Substitutions in a nanobody designed against bacterial DNA topoisomerase I

The target sequence, from bacterial DNA topoisomerase I: MSCPECKEGYLTERRSGRGKIFFGCNRYPDCKFAAWDRPLAEPCPTCASPYLLQKFSKRDGPYVACPNKECDYRREITEQPGGPGGSPEASSAA

The starting nanobody sequence: QVQLQESGGGLVQAGGSLRLSCAKSGRTDGLVAMGWFRQAPGKEREFVAAIFVDDGETNYADSVKGRFTILRDKGMNTAYLQMNSLEPEDTAVYYCAAAYISEYYNGIIEFWGQGTQVTVSS

Modelled complex:
Amino acid sequence: MSCPECKEGYLTERRSGRGKIFFGCNRYPDCKFAAWDRPLAEPCPTCASPYLLQKFSKRDGPYVACPNKECDYRREITEQPGGPGGSPEASSAA
Amino acid sequence: QVQLQESGGGLVQAGGSLRLSCAKSGRTDGLVAMGWFRQAPGKEREFVAAIFVDDGETNYADSVKGRFTILRDKGMNTAYLQMNSLEPEDTAVYYCAAAYISEYYNGIIEFWGQGTQVTVSS
């Protein structure tokens, strides 16, 4: 994933001093973006945030939330049941 | 509380070597890297070297590549900077830094020592 802060670097997984995983920009120290939660390249539909965070709750499992503390946007991560769509019938007319 | 203490600075002739040491106290939760920055008189503080605590990966400023080596101890509390082939342009106050993931925003916060003077005479 491209770094959401500088847009020139990419995010790498690393472990902090107690072994907890975090996501940091490869351009450190030129870019100091780092997050405990996995960033998603998906803009928040409620506010101007260019990215969302994948989070986990013991009660509800994985979900997506906005990193903006003034924004309450949240989306449960549920795959669409009902089988795979995905046959591309879209032979786009060529 | 995170505190950093540098040592090993001094006066050395061009072409010589010095080794700086940095002792860190305080928490290790959220520690990402230890590193060195320097500030020459009249100039902005500049990056010198960093070493990541998880795998020991290093990063260097172009001006010091091949001459300086950053090292750390096993315990994540001590970093070293081996400086070889010193030039007068390396004269600066050298600061140890410890980089942590911020609890307040998605980013890195750095804690700094008081610095140690390195002077390279021609």

The site on the target combined basic residues (Arg14, Arg18, Lys32, Lys69), aromatic side chains (Phe22, Tyr28, Phe33, Trp36, Tyr51) and exposed backbone at Lys32 and Ala34. Of the nanobody's three binding loops, CDR1 lay by target Gly17 and Arg18, CDR2 gathered acidic side chains around target Arg14, and CDR3 ran along the exposed backbone among the aromatics. All structures and effects on binding described here were computed, not measured. The starting design served as the first lead.

The first variant combined E57Y and I108S. Binder Glu57 had formed a salt bridge with target Arg14, while Ile108 lay against target Tyr28, Lys32 and Ala34. Computed binding went down, and the starting design was kept. No reliable bound structure emerged, but losing a charge pair, a nonpolar side chain or both could explain the drop.

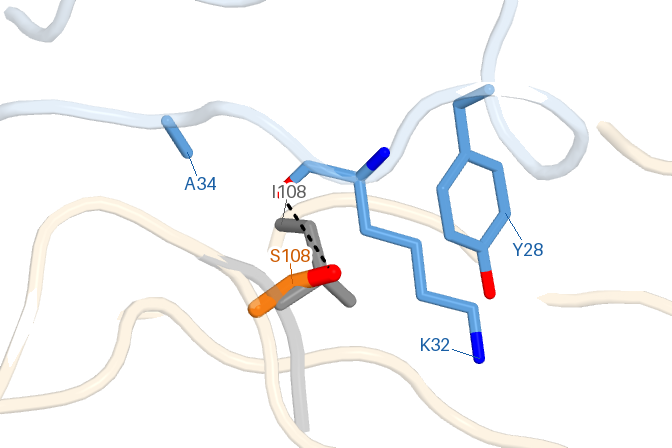
I108S beside target Tyr28, Lys32 and Ala34, with the old side chain gray, the new one orange and the target's residues blue. These views use one predicted model apiece and draw its polar contacts as dashes; the text follows the consensus of the predictions, so the two can differ.

Next came N106Q, G107R and I108L in CDR3. Binder Asn106 had touched target Phe33 and Ala35 and hydrogen-bonded to Tyr51, while Gly107 and Ile108 paired with the target backbone at Ala34 and Lys32. The modelled interaction got stronger, and this variant became the current lead. The longer Gln106 added packing against target Tyr51 and Leu53 and a backbone hydrogen bond to Ala34. Arg107 formed a salt bridge with target Glu5, and Leu108 kept isoleucine's contacts. The gain probably came from reaching further while preserving the backbone pairing, though no substitution was tested alone.

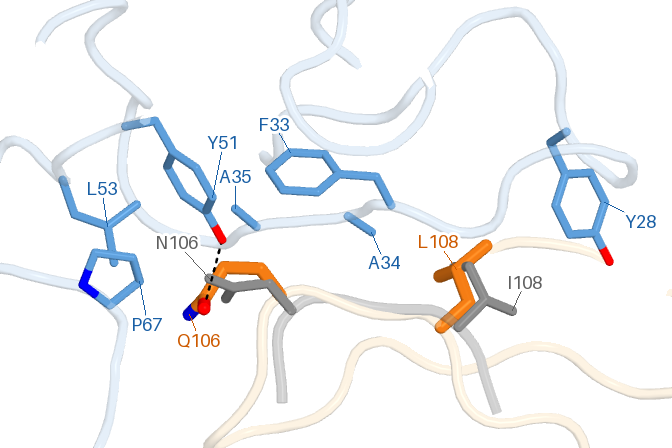
N106Q and I108L among target Tyr28, Phe33, Ala34, Ala35, Tyr51 and Leu53.

E57N, E103D and Q106N were then made in this lead. Binder Glu57 had paired with target Arg14, Glu103 had grazed target Trp36, and Gln106 held the contacts just described. Predicted binding weakened, so the variant was dropped. Asp103 settled against target Trp36, but Asn57 lost the salt bridge and Asn106 gave up packing with target Phe33, Tyr51 and Leu53. Those losses apparently outweighed the gain.

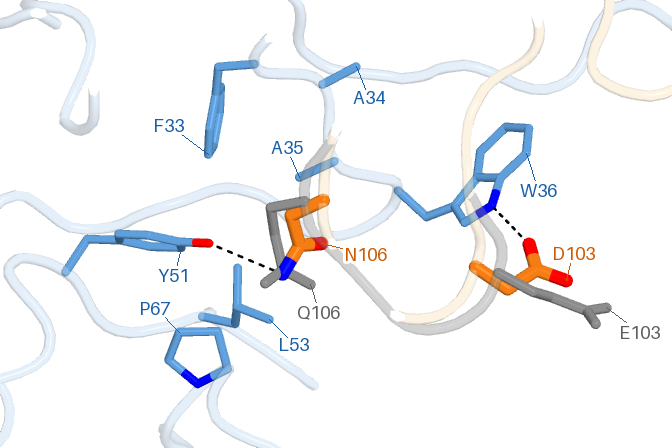
Q106N and E103D with target Phe33, Ala35, Trp36, Tyr51 and Leu53.

Another variant carried I101R, Y104T and Q106K. Binder Ile101 had rested on target Phe22 and Trp36, Tyr104 on target Lys69, and Gln106 on the patch around target Tyr51. Computed binding fell sharply, leaving the lead unchanged. The binder could not be placed with confidence; possibly two new positive charges were ill suited to largely nonpolar patches in an already basic site.

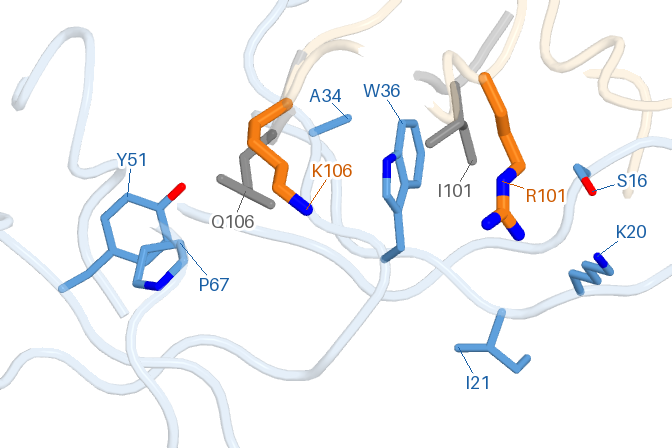
Q106K and I101R near target Ser16, Ala34, Trp36 and Tyr51.

R27G and R107E replaced two binder arginines. Arg27 had no consistent partner, whereas Arg107 paired with target Glu5. The modelled interaction became much weaker, and neither substitution was kept. The bound structure was uncertain. Repulsion between Glu107 and target Glu5 is plausible, although glycine might also have loosened CDR1.

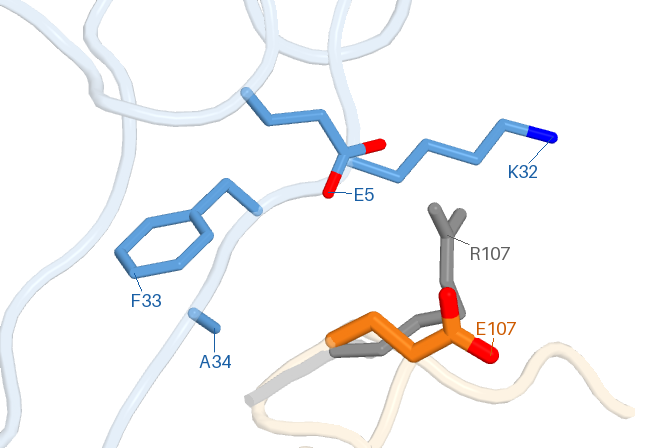
R107E with target Glu5, Lys32, Phe33 and Ala34.

L31H, R107M and L108Q changed binder residues whose backbones bonded to target Gly17, Ala34 and Lys32, respectively. Computed binding went far down, and the lead stood. His31 kept its bond, but Met107 lost the salt bridge and switched its backbone pairing to target Lys32. Gln108 had no lasting contact, and binder Gln106 lost its bond to target Ala34. CDR3 seems to have slipped along the target, perhaps for want of a nonpolar anchor at position 108.

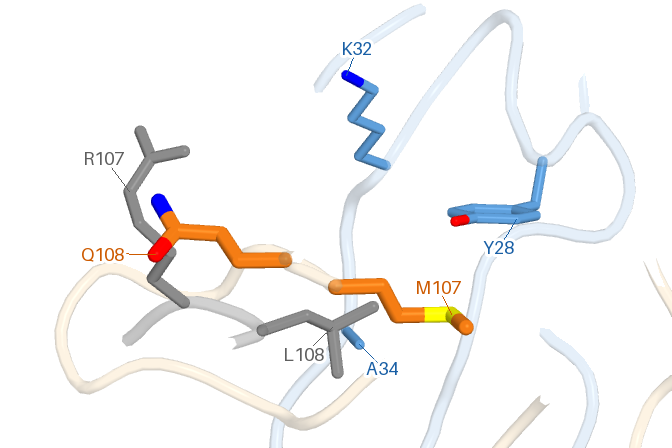
R107M and L108Q with target Tyr28, Lys32 and Ala34, the old binder overlaid on the new pose.

In CDR1, T28S was paired with L31F. In the current lead, Thr28 only brushed target Gly17 and Arg18, and Leu31 bonded to Gly17 through its backbone. Predicted binding stayed about level, and the lead was retained. Phe31 made the same backbone bond and Ser28 remained peripheral, suggesting that these side chains mattered little.

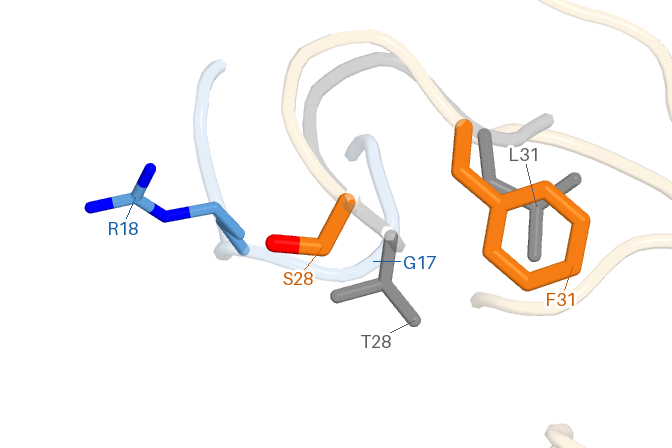
L31F and T28S beside target Gly17 and Arg18.

D29W and R107W put tryptophans where binder Asp29 and Arg107 had formed salt bridges with target Arg18 and Glu5. The result was a much weaker modelled interaction, and the variant was discarded. Trp29 lay against target Arg18 and Trp107 against target Lys32, but both charge pairs were gone. Extra bulk was apparently a poor replacement for them.

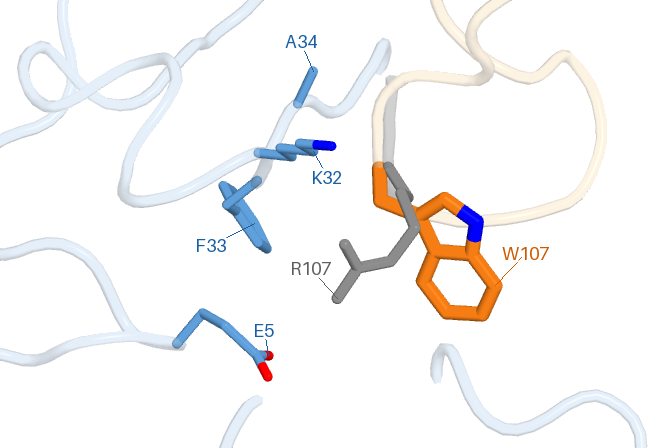
R107W with target Glu5, Lys32, Phe33 and Ala34.

T28G and I101M followed, altering the peripheral binder Thr28 and the isoleucine that rested on target Phe22 and Trp36. Computed binding was essentially unchanged, so neither was adopted. Met101 kept both aromatic partners and also reached target Ala34 and Ala35. Elsewhere, binder Leu108 lost its packing with target Lys32, and binder Arg107 came close to that like charge, which may have offset the added contact.

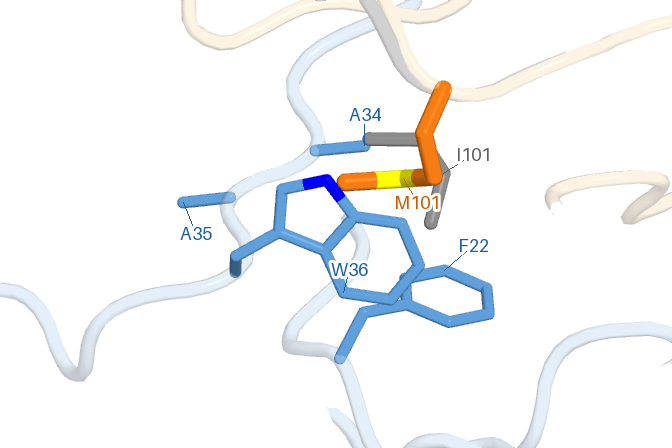
I101M among target Phe22, Ala34, Ala35 and Trp36.

Q106F and R107N replaced the binder side chains that hydrogen-bonded to target Tyr51 and paired with target Glu5. Predicted binding dropped steeply, and the lead stayed in place. There was no dependable structure to inspect, but phenylalanine cannot make glutamine's side-chain hydrogen bond and asparagine has no charge, so either could have contributed.

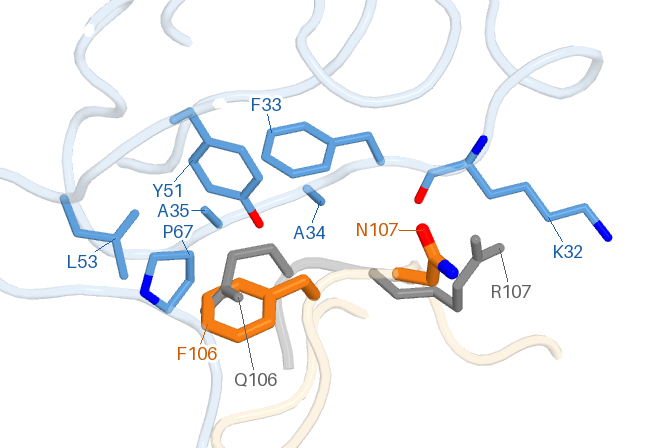
Q106F and R107N near target Lys32, Phe33, Ala34 and Tyr51.

A33G came with F52W. Binder Ala33 had lightly touched target Tyr28, and Phe52 had lain against target Arg14 and Tyr28. The modelled interaction got weaker, and both were set aside. Trp52 kept the same partners, Gly33 had none, and binder Ala99 and Leu108 lost packing with target Tyr28 and Lys32. The same two losses had accompanied T28S and L31F without harm, so the contacts do not clearly explain this result.

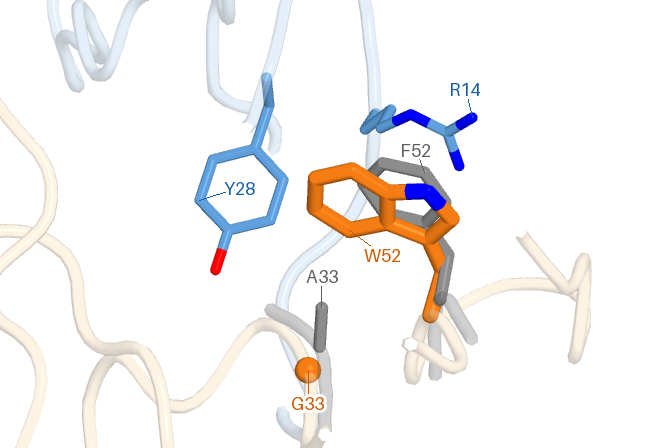
F52W and A33G beside target Arg14 and Tyr28.

The next variant joined D54N to I101M. Binder Asp54 had formed a salt bridge with target Arg14 and a hydrogen bond to the Arg15 backbone, while Ile101 sat on target Phe22 and Trp36. Computed binding went up, making this the current lead. Asn54 gave up the salt bridge, lay against target Arg15 and Ser16, and bonded to the Ser16 backbone. Met101 again reached target Ala34 and Ala35, and binder Val32 and Met76 gained contact with target Ser16 and Gly17. Since I101M had been neutral alongside T28G, the benefit probably involved Asn54, alone or together with the methionine.

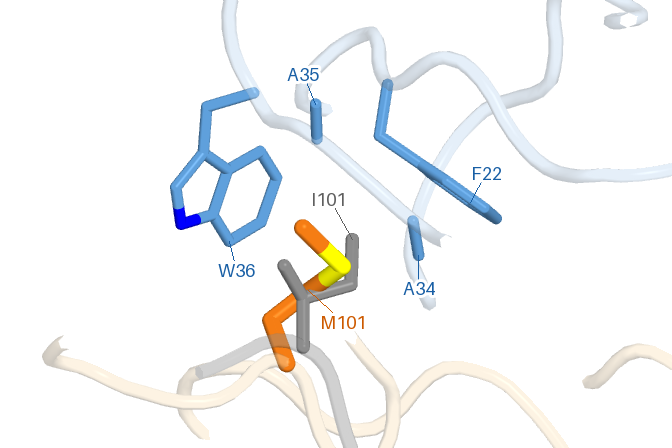
I101M with target Phe22, Ala34, Ala35 and Trp36.

F52R and M101I were tried in the new lead, where Phe52 rested on target Arg14 and Met101 spanned target Phe22, Ala34, Ala35 and Trp36. The modelled interaction weakened greatly, and the variant was dropped. Arg52 put a positive charge beside target Arg14, whose salt bridges with binder Asp55 and Glu57 disappeared. Ile101 lost only target Ala35, so disruption around Arg14 seems the likelier main cause.

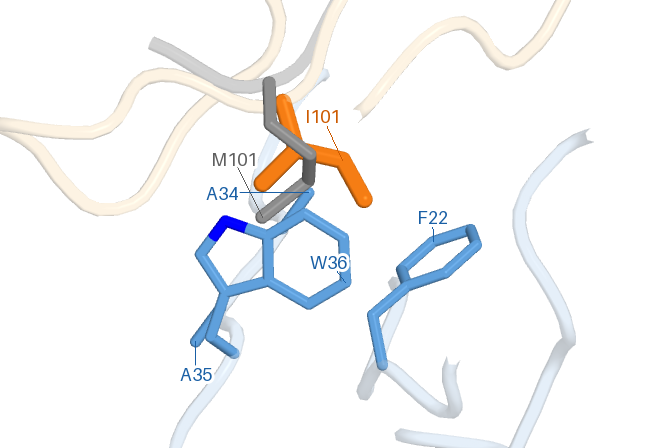
M101I among target Phe22, Ala34, Ala35 and Trp36.

D29E, F52M and M101P changed those two positions again, along with binder Asp29, which lay against target Arg18. Computed binding went down by a wide margin, and the lead held. Glu29 kept its contact, but Met52 only skimmed target Arg14 and Tyr28, and Pro101 retained only target Trp36. Binder Asn54 also lost its bond to target Ser16. Poorer packing is a likely explanation, perhaps compounded by proline constraining CDR3.

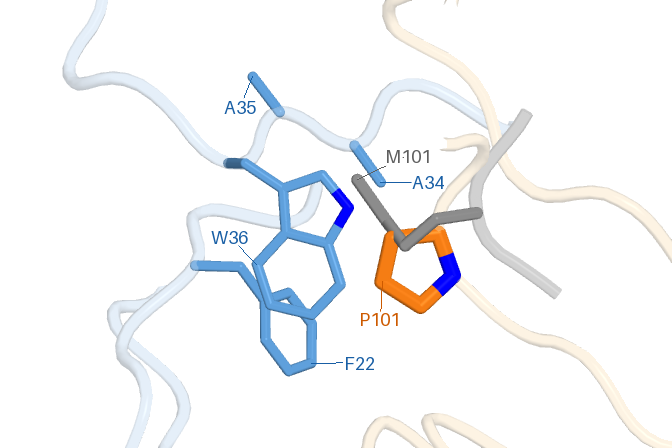
M101P with target Phe22, Ala34, Ala35 and Trp36.

R107Q and E110K altered two CDR3 charges. Binder Arg107 had paired with target Glu5, while Glu110 paired with target Lys32 and hydrogen-bonded to Tyr28. Predicted binding was far weaker, and neither was carried forward. The binder's placement was unreliable, but the substitutions ruled out both salt bridges and may have set Lys110 against the like charge of target Lys32.

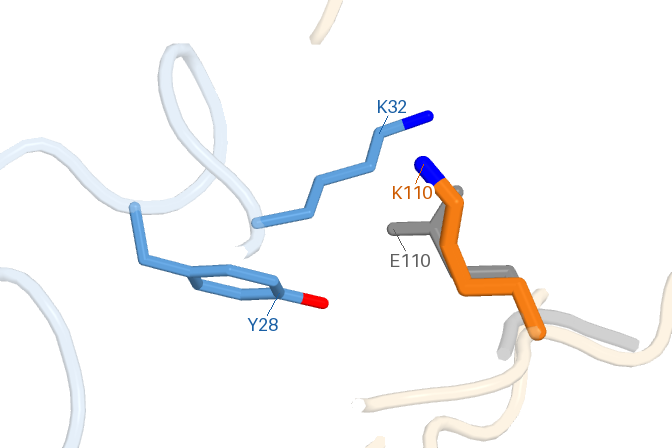
E110K beside target Tyr28 and Lys32.

N59R was combined with Y104W. Binder Asn59 had hydrogen-bonded to the backbone of target Tyr28, and Tyr104 scarcely reached target Lys69. The modelled interaction strengthened, and the variant took over as the current lead. Trp104 lay against target Lys69, plausibly because its larger ring offered more surface to the lysine. Arg59 kept the hydrogen bond despite sitting near the positive target Arg14. Their separate contributions remain unknown.

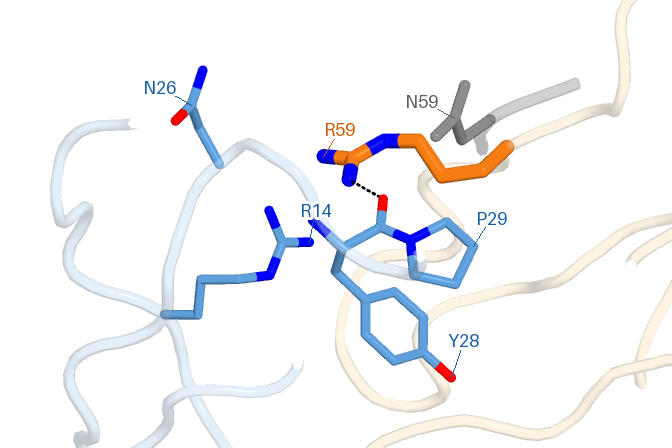
N59R with target Arg14, Asn26, Tyr28 and Pro29.

R59N, M101I and L108V came next. Binder Arg59 had bonded to target Tyr28, Met101 had spanned the patch between target Phe22 and Trp36, and Leu108 had touched target Tyr28 and Ala34. Computed binding fell a long way, and the variant was not kept. Asn59 preserved the hydrogen bond, but Ile101 lost target Ala34 and Ala35, and Val108 also lost Ala34. The shorter, branched side chains may have left that surface poorly covered, though an effect at position 59 cannot be excluded.

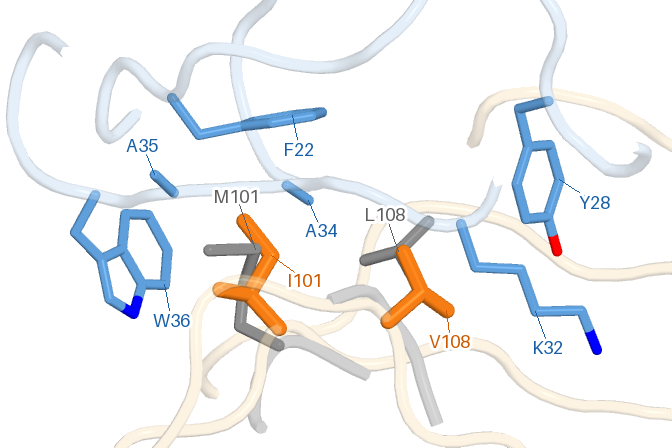
M101I and L108V among target Phe22, Tyr28, Lys32, Ala34, Ala35 and Trp36.

The best design overall carried D54N, N59R, I101M, Y104W, N106Q, G107R and I108L. Its interface was confidently modelled, and its predicted binding was far stronger than that of the starting design.

Its sequence: QVQLQESGGGLVQAGGSLRLSCAKSGRTDGLVAMGWFRQAPGKEREFVAAIFVNDGETRYADSVKGRFTILRDKGMNTAYLQMNSLEPEDTAVYYCAAAYMSEWYQRLIEFWGQGTQVTVSS

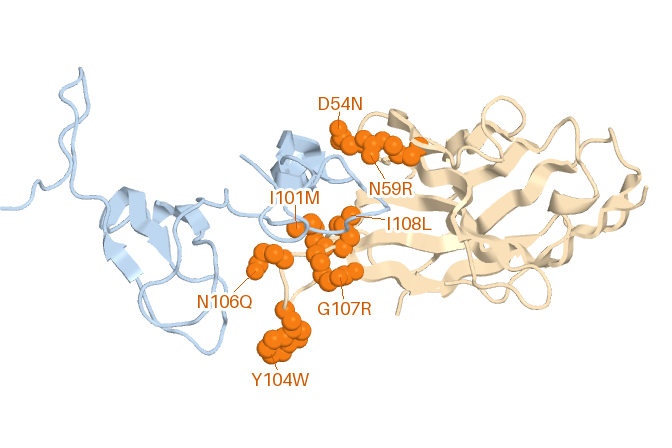
The whole final complex, with the target pale blue, the binder pale orange and side chains that differ from the start as orange spheres.

Because substitutions always came in groups, preferences at single positions are inferences. The predictions favored a CDR3 whose backbone paired with target Lys32 and Ala34, supported by a long nonpolar side chain at binder position 101 and leucine at 108. Around this core, they favored glutamine at 106 reaching target Tyr51, a large aromatic at 104 against target Lys69, an acid at 110 for target Lys32, and arginine at 107 for target Glu5. Every variant that replaced that arginine had much weaker computed binding.

In CDR2, the predictions favored binder Phe52 and the acids Asp55 and Glu57 around target Arg14, with Asn54 and Arg59 hydrogen-bonding to the target backbone. In CDR1, binder Asp29 suited target Arg18, while positions 28 and 31 tolerated some change. They disfavored variants with positive charge at binder positions 52, 101, 106 or 110, proline at 101, phenylalanine at 106, loss of the acid at 57, or a small or polar side chain at 108.